Engineer: The target is a Tox-MPTase4 domain-containing protein from Alphaproteobacteria.

Target sequence: MGYKMKSSVAKIIIENGLVEKKALPPGIQGVTYNDGTIAIDKNLSPVQQKIALSHERVHRDQILRGDLSYDDENIYWKGKKYPRKNMKEGFPKLEWEAEAYKKQSKK

Starting antibody Fv, with VH and VL each numbered sequentially: VH: EVQLQQSGAELVKPGASVKLSCTASGFTFTNYDIHWVKQRPEKGLEWIGRIDPEDGSTKYDPKFQDKATITADTSSNTAYLQLSSLTSEDTAVYYCAGRASSGIDYWGQGTTLTVSS VL: DIQMTQSPASLSASVGETVTITCRASGNRDALVAWYQQKQGKSPQLLVYNMKFLADGVPSRFSGSGSGTQYSLKINSLQPEDFGSYYCQHLVSSPYTFGGGTKLEIK

Here is the predicted structure of the unmutated complex.
Amino acid sequence: MGYKMKSSVAKIIIENGLVEKKALPPGIQGVTYNDGTIAIDKNLSPVQQKIALSHERVHRDQILRGDLSYDDENIYWKGKKYPRKNMKEGFPKLEWEAEAYKKQSKK
Amino acid sequence: EVQLQQSGAELVKPGASVKLSCTASGFTFTNYDIHWVKQRPEKGLEWIGRIDPEDGSTKYDPKFQDKATITADTSSNTAYLQLSSLTSEDTAVYYCAGRASSGIDYWGQGTTLTVSS
Amino acid sequence: DIQMTQSPASLSASVGETVTITCRASGNRDALVAWYQQKQGKSPQLLVYNMKFLADGVPSRFSGSGSGTQYSLKINSLQPEDFGSYYCQHLVSSPYTFGGGTKLEIK
């Protein structure tokens, strides 16, 4: 479901890779869905929102090229399963996140 | 190179139980979720459930929760489907299948189960 | 629970024709959809994963697409080996349900 805005304030740009702003769970600044749409946490500052969007666009590119996908339990990267339950503080840096963090360091 | 070899056809009586097996080769068994799928004669595919062999966790379609039990033995790279209180509605081909991606990549050859008096 | 409504249930077509099979997911925005081919007497085989990516060895005359909760498998220039049954499957969350199937027959 898309985010509705009043016509005089802002317009939602709807295209391949729809971006919406909404409340996200604690600790999650953005999410990229398997169809390439992106949600960014509406409670971030404008600077943080821009960084989060840049990060999620990398995940969108990874999804659209076929390297990355998700279900409720696992992340699938280049044909391998990575259980979400194993992604806690102290785990090795993940290859798909390394690419995304590389880009967000630019200001 | 990934193969899933299923146990042979079974002919069983109503009320009995059966345990079907699915042995994996050519891959690291714990990297795949193992799914079980039912197909009755001239019918479509029905998802039964899956197991993550690494920790033994399972998920089932609610309509199979009281019928099916899925287990795995990592030392033998084998997943099992146990079906209880068999009736003629359980007559079907049962597939095991391995998922390591956004699709179910590898399928066993199927095991035919016939429940007849 | 996600239901997959697949149509048509059967389809007659001639070699050389183009056909389209559709699936509709009930109400889940983040849909991870796969398509399978099953020839008579054989196991299902993965054709398309994550809506649009062809599995290894699948001819380019097959294509998958999707928008919202609607997903399609298109077969251009049908070949004799394409006749059989086709299934979609939702793979984001358990239960990982299949569509009802489409039997594609020679006209």
């Amino acid at each position: 479901m898309g985010y509705k805005m009043k016509s005089s304030v802002a317009k939602i740009i709807i295209e391949n890779g729809l971006v919406e702003k909404k409340a996200l769970p604690p600790g999650i600044q953005g999410v990229t869905y398997n169809d390439g749409t992106i949600a960014i946490d509406k409670n971030l500052s404008p600077v943080q929102q821009k960084i989060a969007l840049s990060h999620e666009r990398v995940h969108r590119d990874q999804i659209l090229r076929g390297d990355l996908s998700y279900d409720d339990e696992n992340i699938y990267w280049k044909g391998k399963k990575y259980p979400r339950k194993n992604m806690k503080e102290g785990f090795p840096k993940l290859e798909w996140e390394a690419e995304a963090y590389k880009k967000q360091s630019k200001k | 190179e990934v193969q899933l070899q299923q146990s042979g056809a079974e002919l069983v009586k109503p009320g009995a139980s059966v345990k079907l097996s699915c042995t994996a080769s050519g891959f690291t068994f714990t990297n795949y979720d193992i799914h079980w799928v039912k197909q009755r004669p001239e019918k479509g595919l029905e998802w039964i459930g899956r197991i993550d062999p690494e920790d033994g966790s399972t998920k089932y379609d609610p309509k199979f929760q009281d019928k099916a039990t899925i287990t795995a033995d990592t030392s033998s790279n084998t997943a099992y489907l146990q079906l209880s209180s068999l009736t003629s509605e359980d007559t079907a081909v049962y597939y095991c299948a391995g998922r390591a991606s956004s699709g179910i990549d590898y399928w066993g050859q199927g095991t035919t189960l016939t429940v007849s008096s | 629970d996600i239901q997959m409504t697949q149509s048509p249930a059967s389809l007659s077509a001639s070699v050389g024709e183009t056909v389209t099979i559709t699936c509709r997911a009930s109400g889940n925005r983040d849909a991870l959809v796969a398509w399978y081919q099953q020839k008579q007497g054989k196991s299902p085989q993965l054709l398309v994963y994550n809506m649009k990516f062809l599995a290894d060895g699948v001819p380019s005359r097959f294509s998958g697409s999707g928008s919202g909760t609607q997903y399609s498998l298109k077969i251009n220039s049908l070949q004799p080996e394409d006749f059989g049954s086709y299934y979609c499957q939702h793979l984001v969350s358990s239960p990982y349900t299949f569509g009802g199937g489409t039997k594609l027959e020679i006209k």

Analyst: All structures and binding effects here are computed, and only experiments could confirm them.

Engineer: The first trial combines VH T30E with VL L91F. Is that an improvement or a regression over the starting design?

Analyst: A predicted regression. VH position 30, in CDR-H1, only grazes target K81 as either threonine or glutamate, so the added charge finds no partner. VL position 91, in CDR-L3, likewise stays at the fringe of target D71. Other contacts appear, including a salt bridge from VH K59 to target E73, so the contacts don't explain the loss.

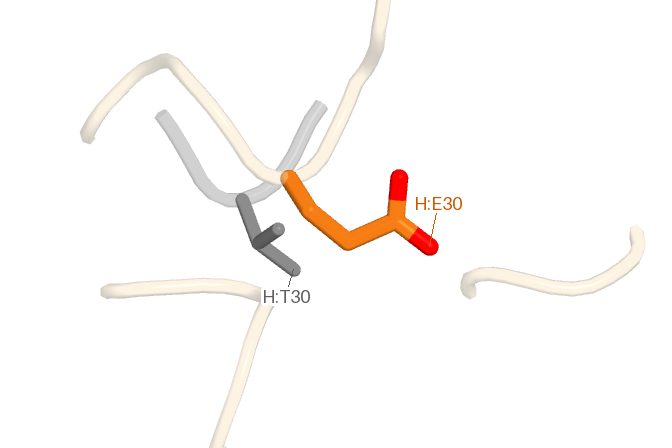
VH T30E, with the old side chain gray and the new one orange; target residues are blue in the close-ups, but none is near enough to appear here. Each close-up shows one of several predicted models, with close polar atoms joined by dashes; some don't hold up in repeat predictions, and the text doesn't count them.

Engineer: Sort VH A100K with VL K52R into one of three bins: stronger binder, weaker binder, or no change.

Analyst: Stronger binder, by prediction. In CDR-L2, the VL lysine only brushes target L64, whereas arginine hydrogen-bonds to the backbone of target N34. Its broad guanidinium group is a good donor, which may account for the gain. VH position 100, in CDR-H3, remains loosely beside target Y76, G79, K80 and K81. The credit can't be divided, and both edits enter the running best.

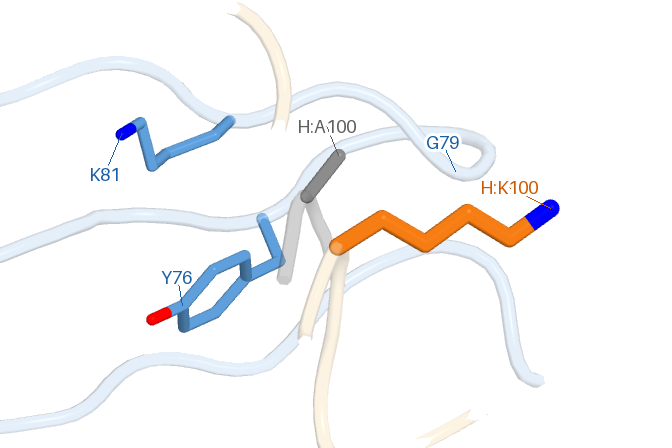
VH A100K beside target Y76, G79 and K81.

Engineer: Would you classify VH S101D with VL L91W as affinity-enhancing, affinity-reducing, or neutral?

Analyst: Affinity-reducing in the model. The CDR-H3 serine sits lightly against target Y76, and aspartate instead hydrogen-bonds to target S69. VL W91 engages target D71 no better than leucine does. The new bond may not repay the cost of taking a carboxylate partly out of water, or VL position 91 may tolerate aromatic bulk poorly.

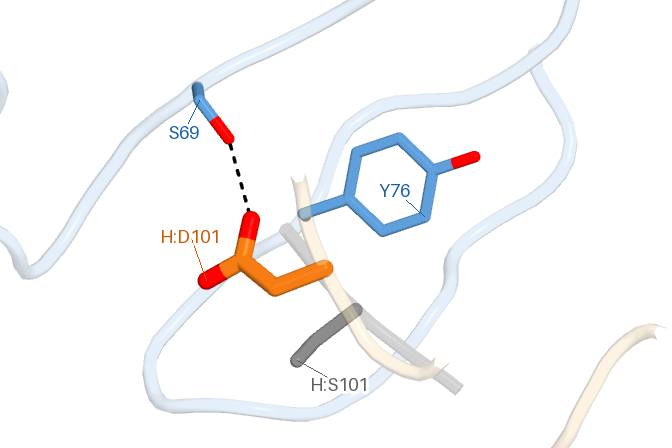
VH S101D with target S69 and Y76.

Engineer: What is the net effect of VH D55G with VL L32F?

Analyst: A net loss in predicted binding. Glycine removes the CDR-H2 salt bridge to K85, on a target helix. In CDR-L1, the leucine rests against target N34, while phenylalanine lies against target Y70 and D71. VH S102 also gains a hydrogen bond to target S69. The missing charge pair plausibly outweighs these additions.

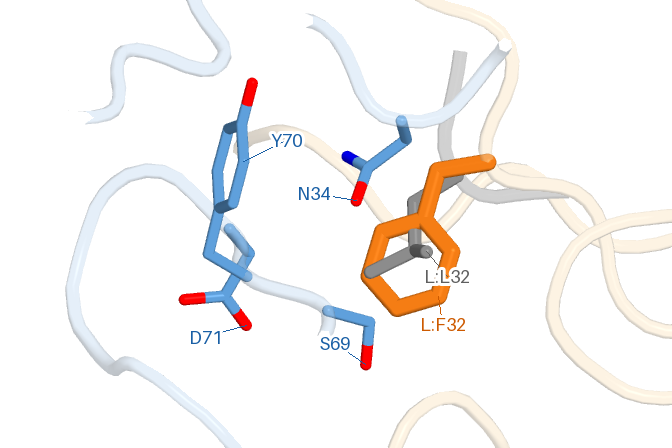
VL L32F among target N34, S69, Y70 and D71.

Engineer: Does VH D33S with VL L32Y improve on the running best or regress?

Analyst: It is predicted to regress. VH D33, in CDR-H1, bridges to target K81 but also sits near the like charge of target E73. Serine gives up both the attraction and the repulsion. VL Y32 keeps the leucine's contact with target N34. Despite gains elsewhere, such as a hydrogen bond from VL R29 to target T37, the bridge may be too valuable to lose.

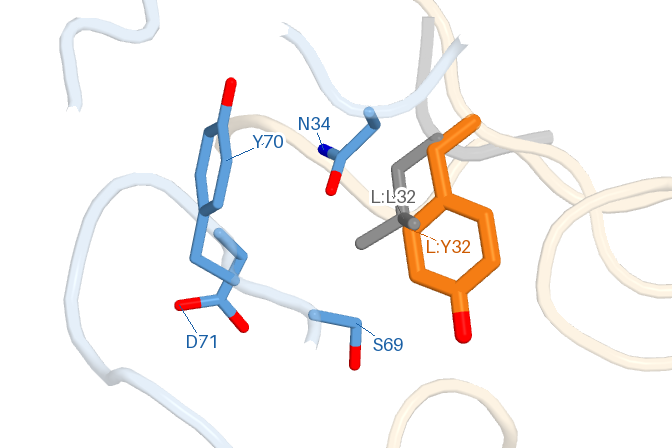
VL L32Y near target N34, S69, Y70 and D71.

Engineer: Where does VH S101Y with VH S102N fall: stronger, weaker, or no change?

Analyst: No appreciable change is predicted. In CDR-H3, tyrosine trades a light touch on target Y76 for packing against target G79, and asparagine turns a marginal contact with target S69 into a hydrogen bond. VL G68 gains a backbone hydrogen bond to target D35, but VL F53 loses its contact with target L64. These may roughly cancel, and neither edit is kept.

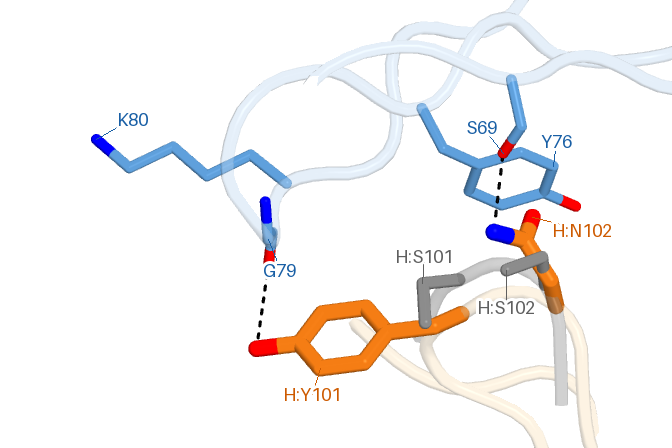
VH S101Y and S102N with target S69, Y76, G79 and K80.

Engineer: Is VL M51I with VL V92W affinity-enhancing, affinity-reducing, or neutral?

Analyst: Affinity-enhancing, as computed. Tryptophan keeps the valine's backbone hydrogen bond from CDR-L3 to target D72 and spreads its ring over target Y70, D71 and D72. In CDR-L2, isoleucine retains the methionine's contact with target D35 and adds target N34. VL D30 loses its contacts with target Y33 and the N34 backbone, but VL R52 bonds to the target D35 backbone, and VH D33 no longer crowds target E73. Broader packing around an intact backbone bond probably helps, and both edits are carried forward.

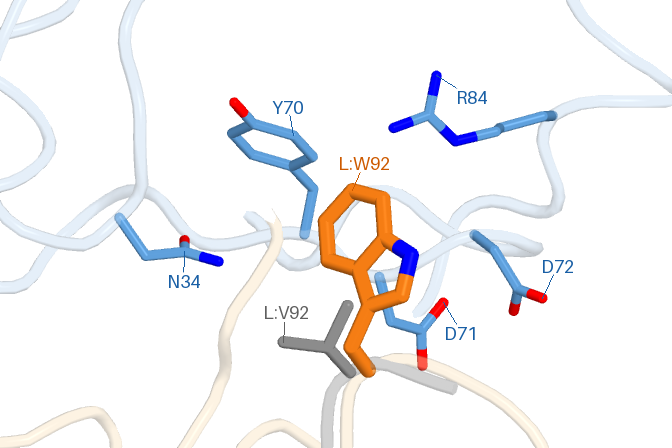
VL V92W with target N34, Y70, D71, D72 and R84.

Engineer: What happens to binding overall with VH E54A and VH R99K?

Analyst: The prediction is a net loss. VH position 54, in CDR-H2, has no stable target contact before or after. In CDR-H3, lysine preserves the arginine's salt bridge to target D71 and hydrogen bond to target Y76. The contacts leave this result unexplained.

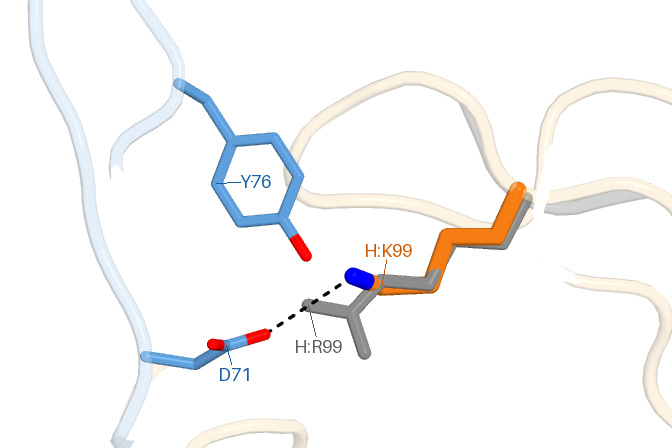
VH R99K with target D71 and Y76.

Engineer: Is VL R29A with VL Y96V an improvement or a regression?

Analyst: A modelled regression. VL R29, in CDR-L1, bridges to target E20, lies along Y33 and hydrogen-bonds to T37, all on target strands. Alanine does none of this. In CDR-L3, valine loses the tyrosine's faint contact with target D72 and E73. The binder shifts, gaining contact around target N34 and D35 while VL F53 leaves target R65 and G66. This suggests that the arginine helps anchor it.

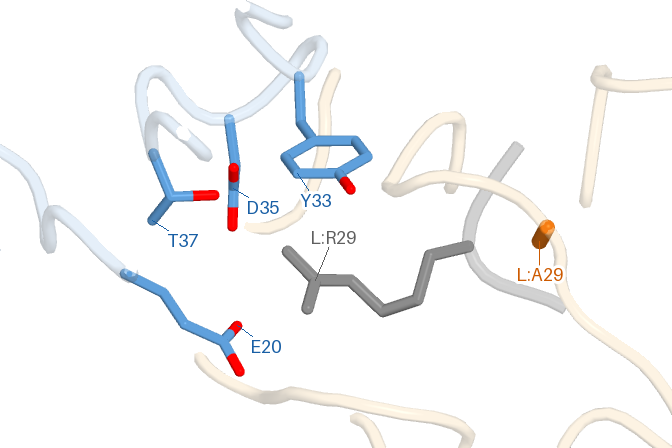
VL R29A with target E20, Y33, D35 and T37.

Engineer: Which bin takes VH R99K with VH K100Q: stronger, weaker, or unchanged?

Analyst: Weaker, according to the prediction. VH K99 again keeps the links to target D71 and Y76, and VH Q100 rests against target G79 as the lysine does. VH S101 slips off target Y76, while VL L32 gains contact with target N34. The reduced positive charge or a less snug CDR-H3 could matter, but the contacts give no clear cause.

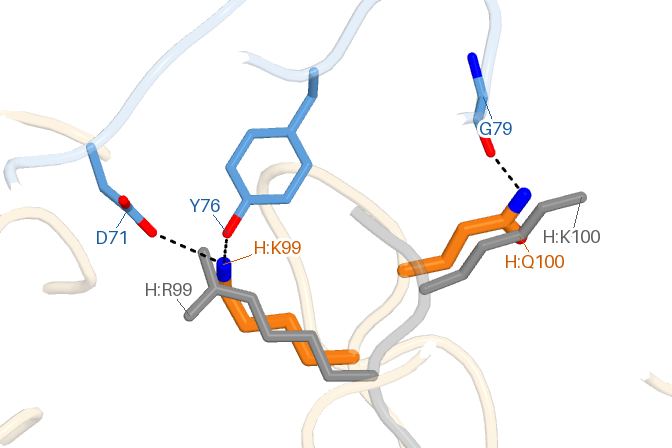
VH K100Q and R99K with target D71, Y76 and G79.

Engineer: How would you classify the effect of VH D52G with VH S102N on affinity?

Analyst: It is expected to reduce affinity. Glycine erases the CDR-H2 salt bridge to target K81, and VH R99 loses its hydrogen bond to target Y76. Asparagine again bonds to target S69, which the serine only skims. Since VH S102N also appears in a neutral pair, the missing aspartate is the likelier cause.

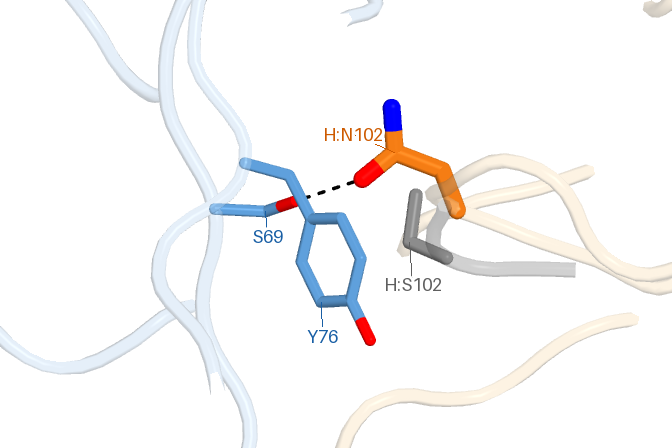
VH S102N with target S69 and Y76.

Engineer: What is the net effect of VH R50H with VH R99Y?

Analyst: A computed net loss. Histidine, shorter and mostly uncharged, loses the CDR-H2 salt bridge to target E73. Tyrosine lies against target Y76 but gives up the arginine's hydrogen bond there and its bridge to target D71. This acidic target loop loses its positive partners, and extra CDR-L1 packing against target Y33 and N34 apparently can't compensate.

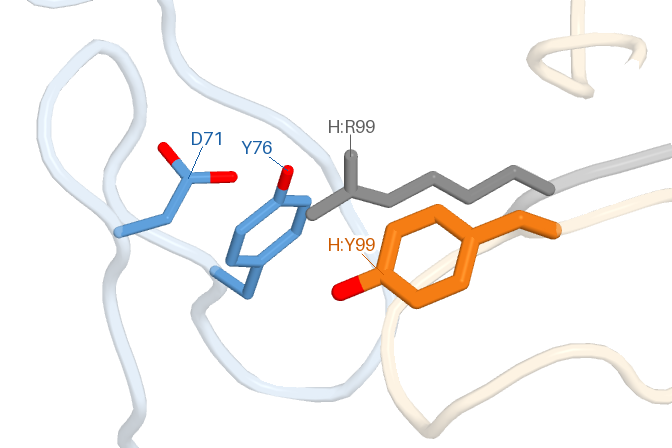
VH R99Y with target D71 and Y76.

Engineer: Is VH D52N with VH R99K a step up or down from the running best?

Analyst: A predicted step down. Asparagine has nearly the aspartate's shape but no charge, and the bridge to target K81 fades to a light touch. VH K99 still reaches target D71 and Y76. The lost charge is a plausible cause, yet every pair containing VH R99K has fared worse, so arginine may offer something that lysine lacks.

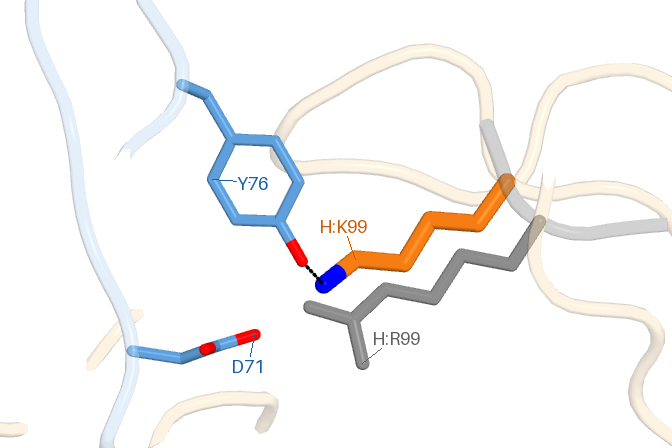
VH R99K beside target D71 and Y76.

Engineer: Sort VL R29S with VL F53D: stronger binder, weaker binder, or no change?

Analyst: Weaker binder, in the model. Serine loses the arginine's hold on target E20, Y33 and T37 and merely grazes target D35. In CDR-L2, phenylalanine covers target L64, R65 and G66 at the end of a helix, a patch that the small, charged aspartate hardly reaches. VL R52 moves its backbone bond from target D35 to N34 and meets target L64, seemingly too little to make up the difference.

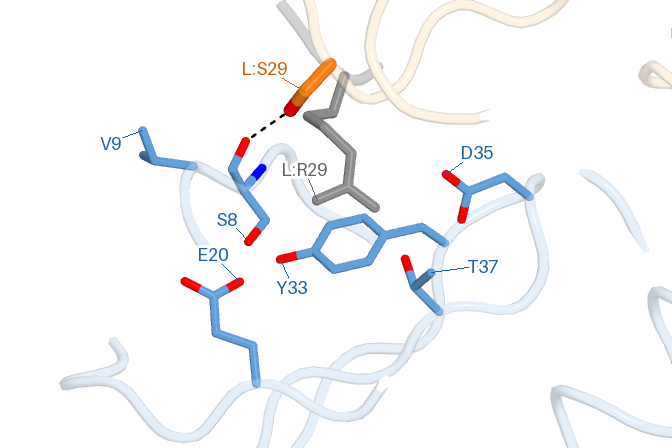
VL R29S with target S8, V9, E20, Y33, D35 and T37.

Engineer: On the present running best, is VH D55G with VL L32F affinity-enhancing, affinity-reducing, or neutral?

Analyst: Again predicted to be affinity-reducing. The VL leucine now has only glancing contacts, whereas phenylalanine presses against target S69, Y70, D71 and Y76. But VH G55 loses the bridge to target K85, and the binder shifts. The ring may be displacing it, or the lost bridge may loosen it; this pair can't separate the two.

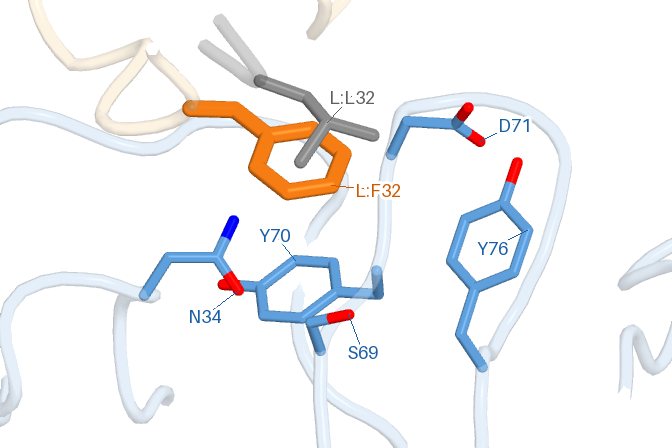
VL L32F among target N34, S69, Y70, D71 and Y76.

Engineer: What is the net effect of VH S101T with VL A31L?

Analyst: A net gain in predicted binding. Threonine keeps the serine's contact with target Y76 and extends to target G79, as might be expected from an added methyl group. In CDR-L1, leucine loses the alanine's backbone hydrogen bond to target N34 and only brushes that residue. However, VL D30 now lies against target Y33, and VL L32 against target N34 and Y70. Both loops may be seated better, and both edits are kept.

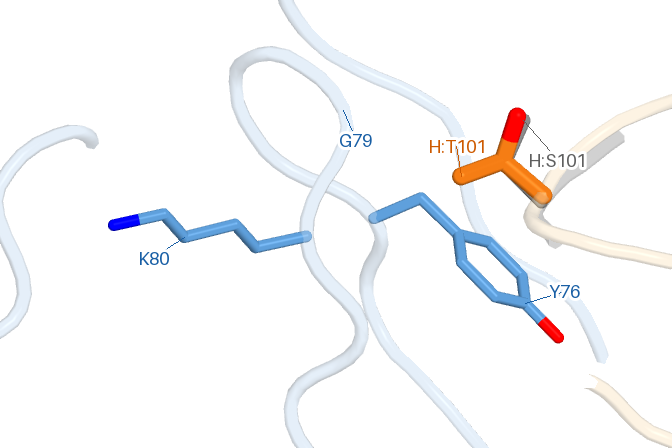
VH S101T with target Y76, G79 and K80.

Engineer: Which design is best overall?

Analyst: The one carrying VH A100K and S101T with VL A31L, M51I, K52R and V92W. It is predicted to bind far better than the start, with moderate confidence in the modelled interface.

Final sequences: VH: EVQLQQSGAELVKPGASVKLSCTASGFTFTNYDIHWVKQRPEKGLEWIGRIDPEDGSTKYDPKFQDKATITADTSSNTAYLQLSSLTSEDTAVYYCAGRKTSGIDYWGQGTTLTVSS VL: DIQMTQSPASLSASVGETVTITCRASGNRDLLVAWYQQKQGKSPQLLVYNIRFLADGVPSRFSGSGSGTQYSLKINSLQPEDFGSYYCQHLWSSPYTFGGGTKLEIK

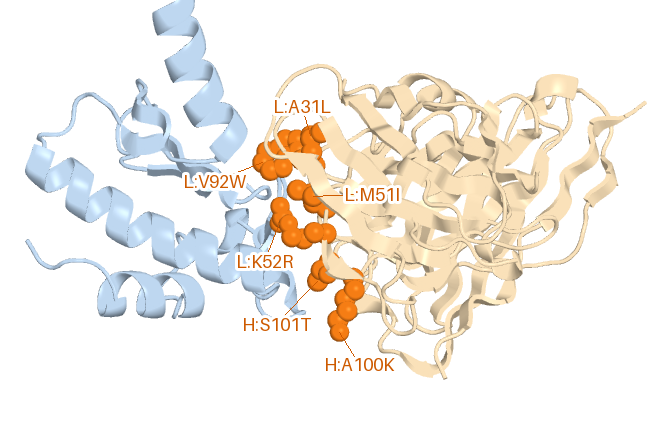
The final complex, with the target pale blue, the binder pale orange and side chains that differ from the start as orange spheres.

Engineer: What does this target want from a binder?

Analyst: The predictions favor matched charges on VH: aspartates at 33 and 52 for target K81, aspartate at 55 for target K85, and arginines at 50 and 99 for target E73 and D71. They also favor small hydroxyl side chains in CDR-H3, with VH T101 against target Y76 and G79 and VH S102 bonded to target S69.

On VL, they favor arginine at 29 for target E20, Y33 and T37, and arginine at 52 for the backbone around target N34 and D35. VL D30 adds hydrogen bonds to target N34 and Y70. Packing comes from VL L32 against target N34 and Y70, VL I51 against target D35, VL F53 over target L64 to G66, and VL W92 over target Y70 to D72.

They argue against removing salt bridges, putting lysine at VH 99, aspartate at VH 101 or VL 53, or aromatic rings at VL 32 or 91. Because every edit comes paired with another, these preferences are inferences. In general, added packing fares best in the models when the existing charge pairs stay intact.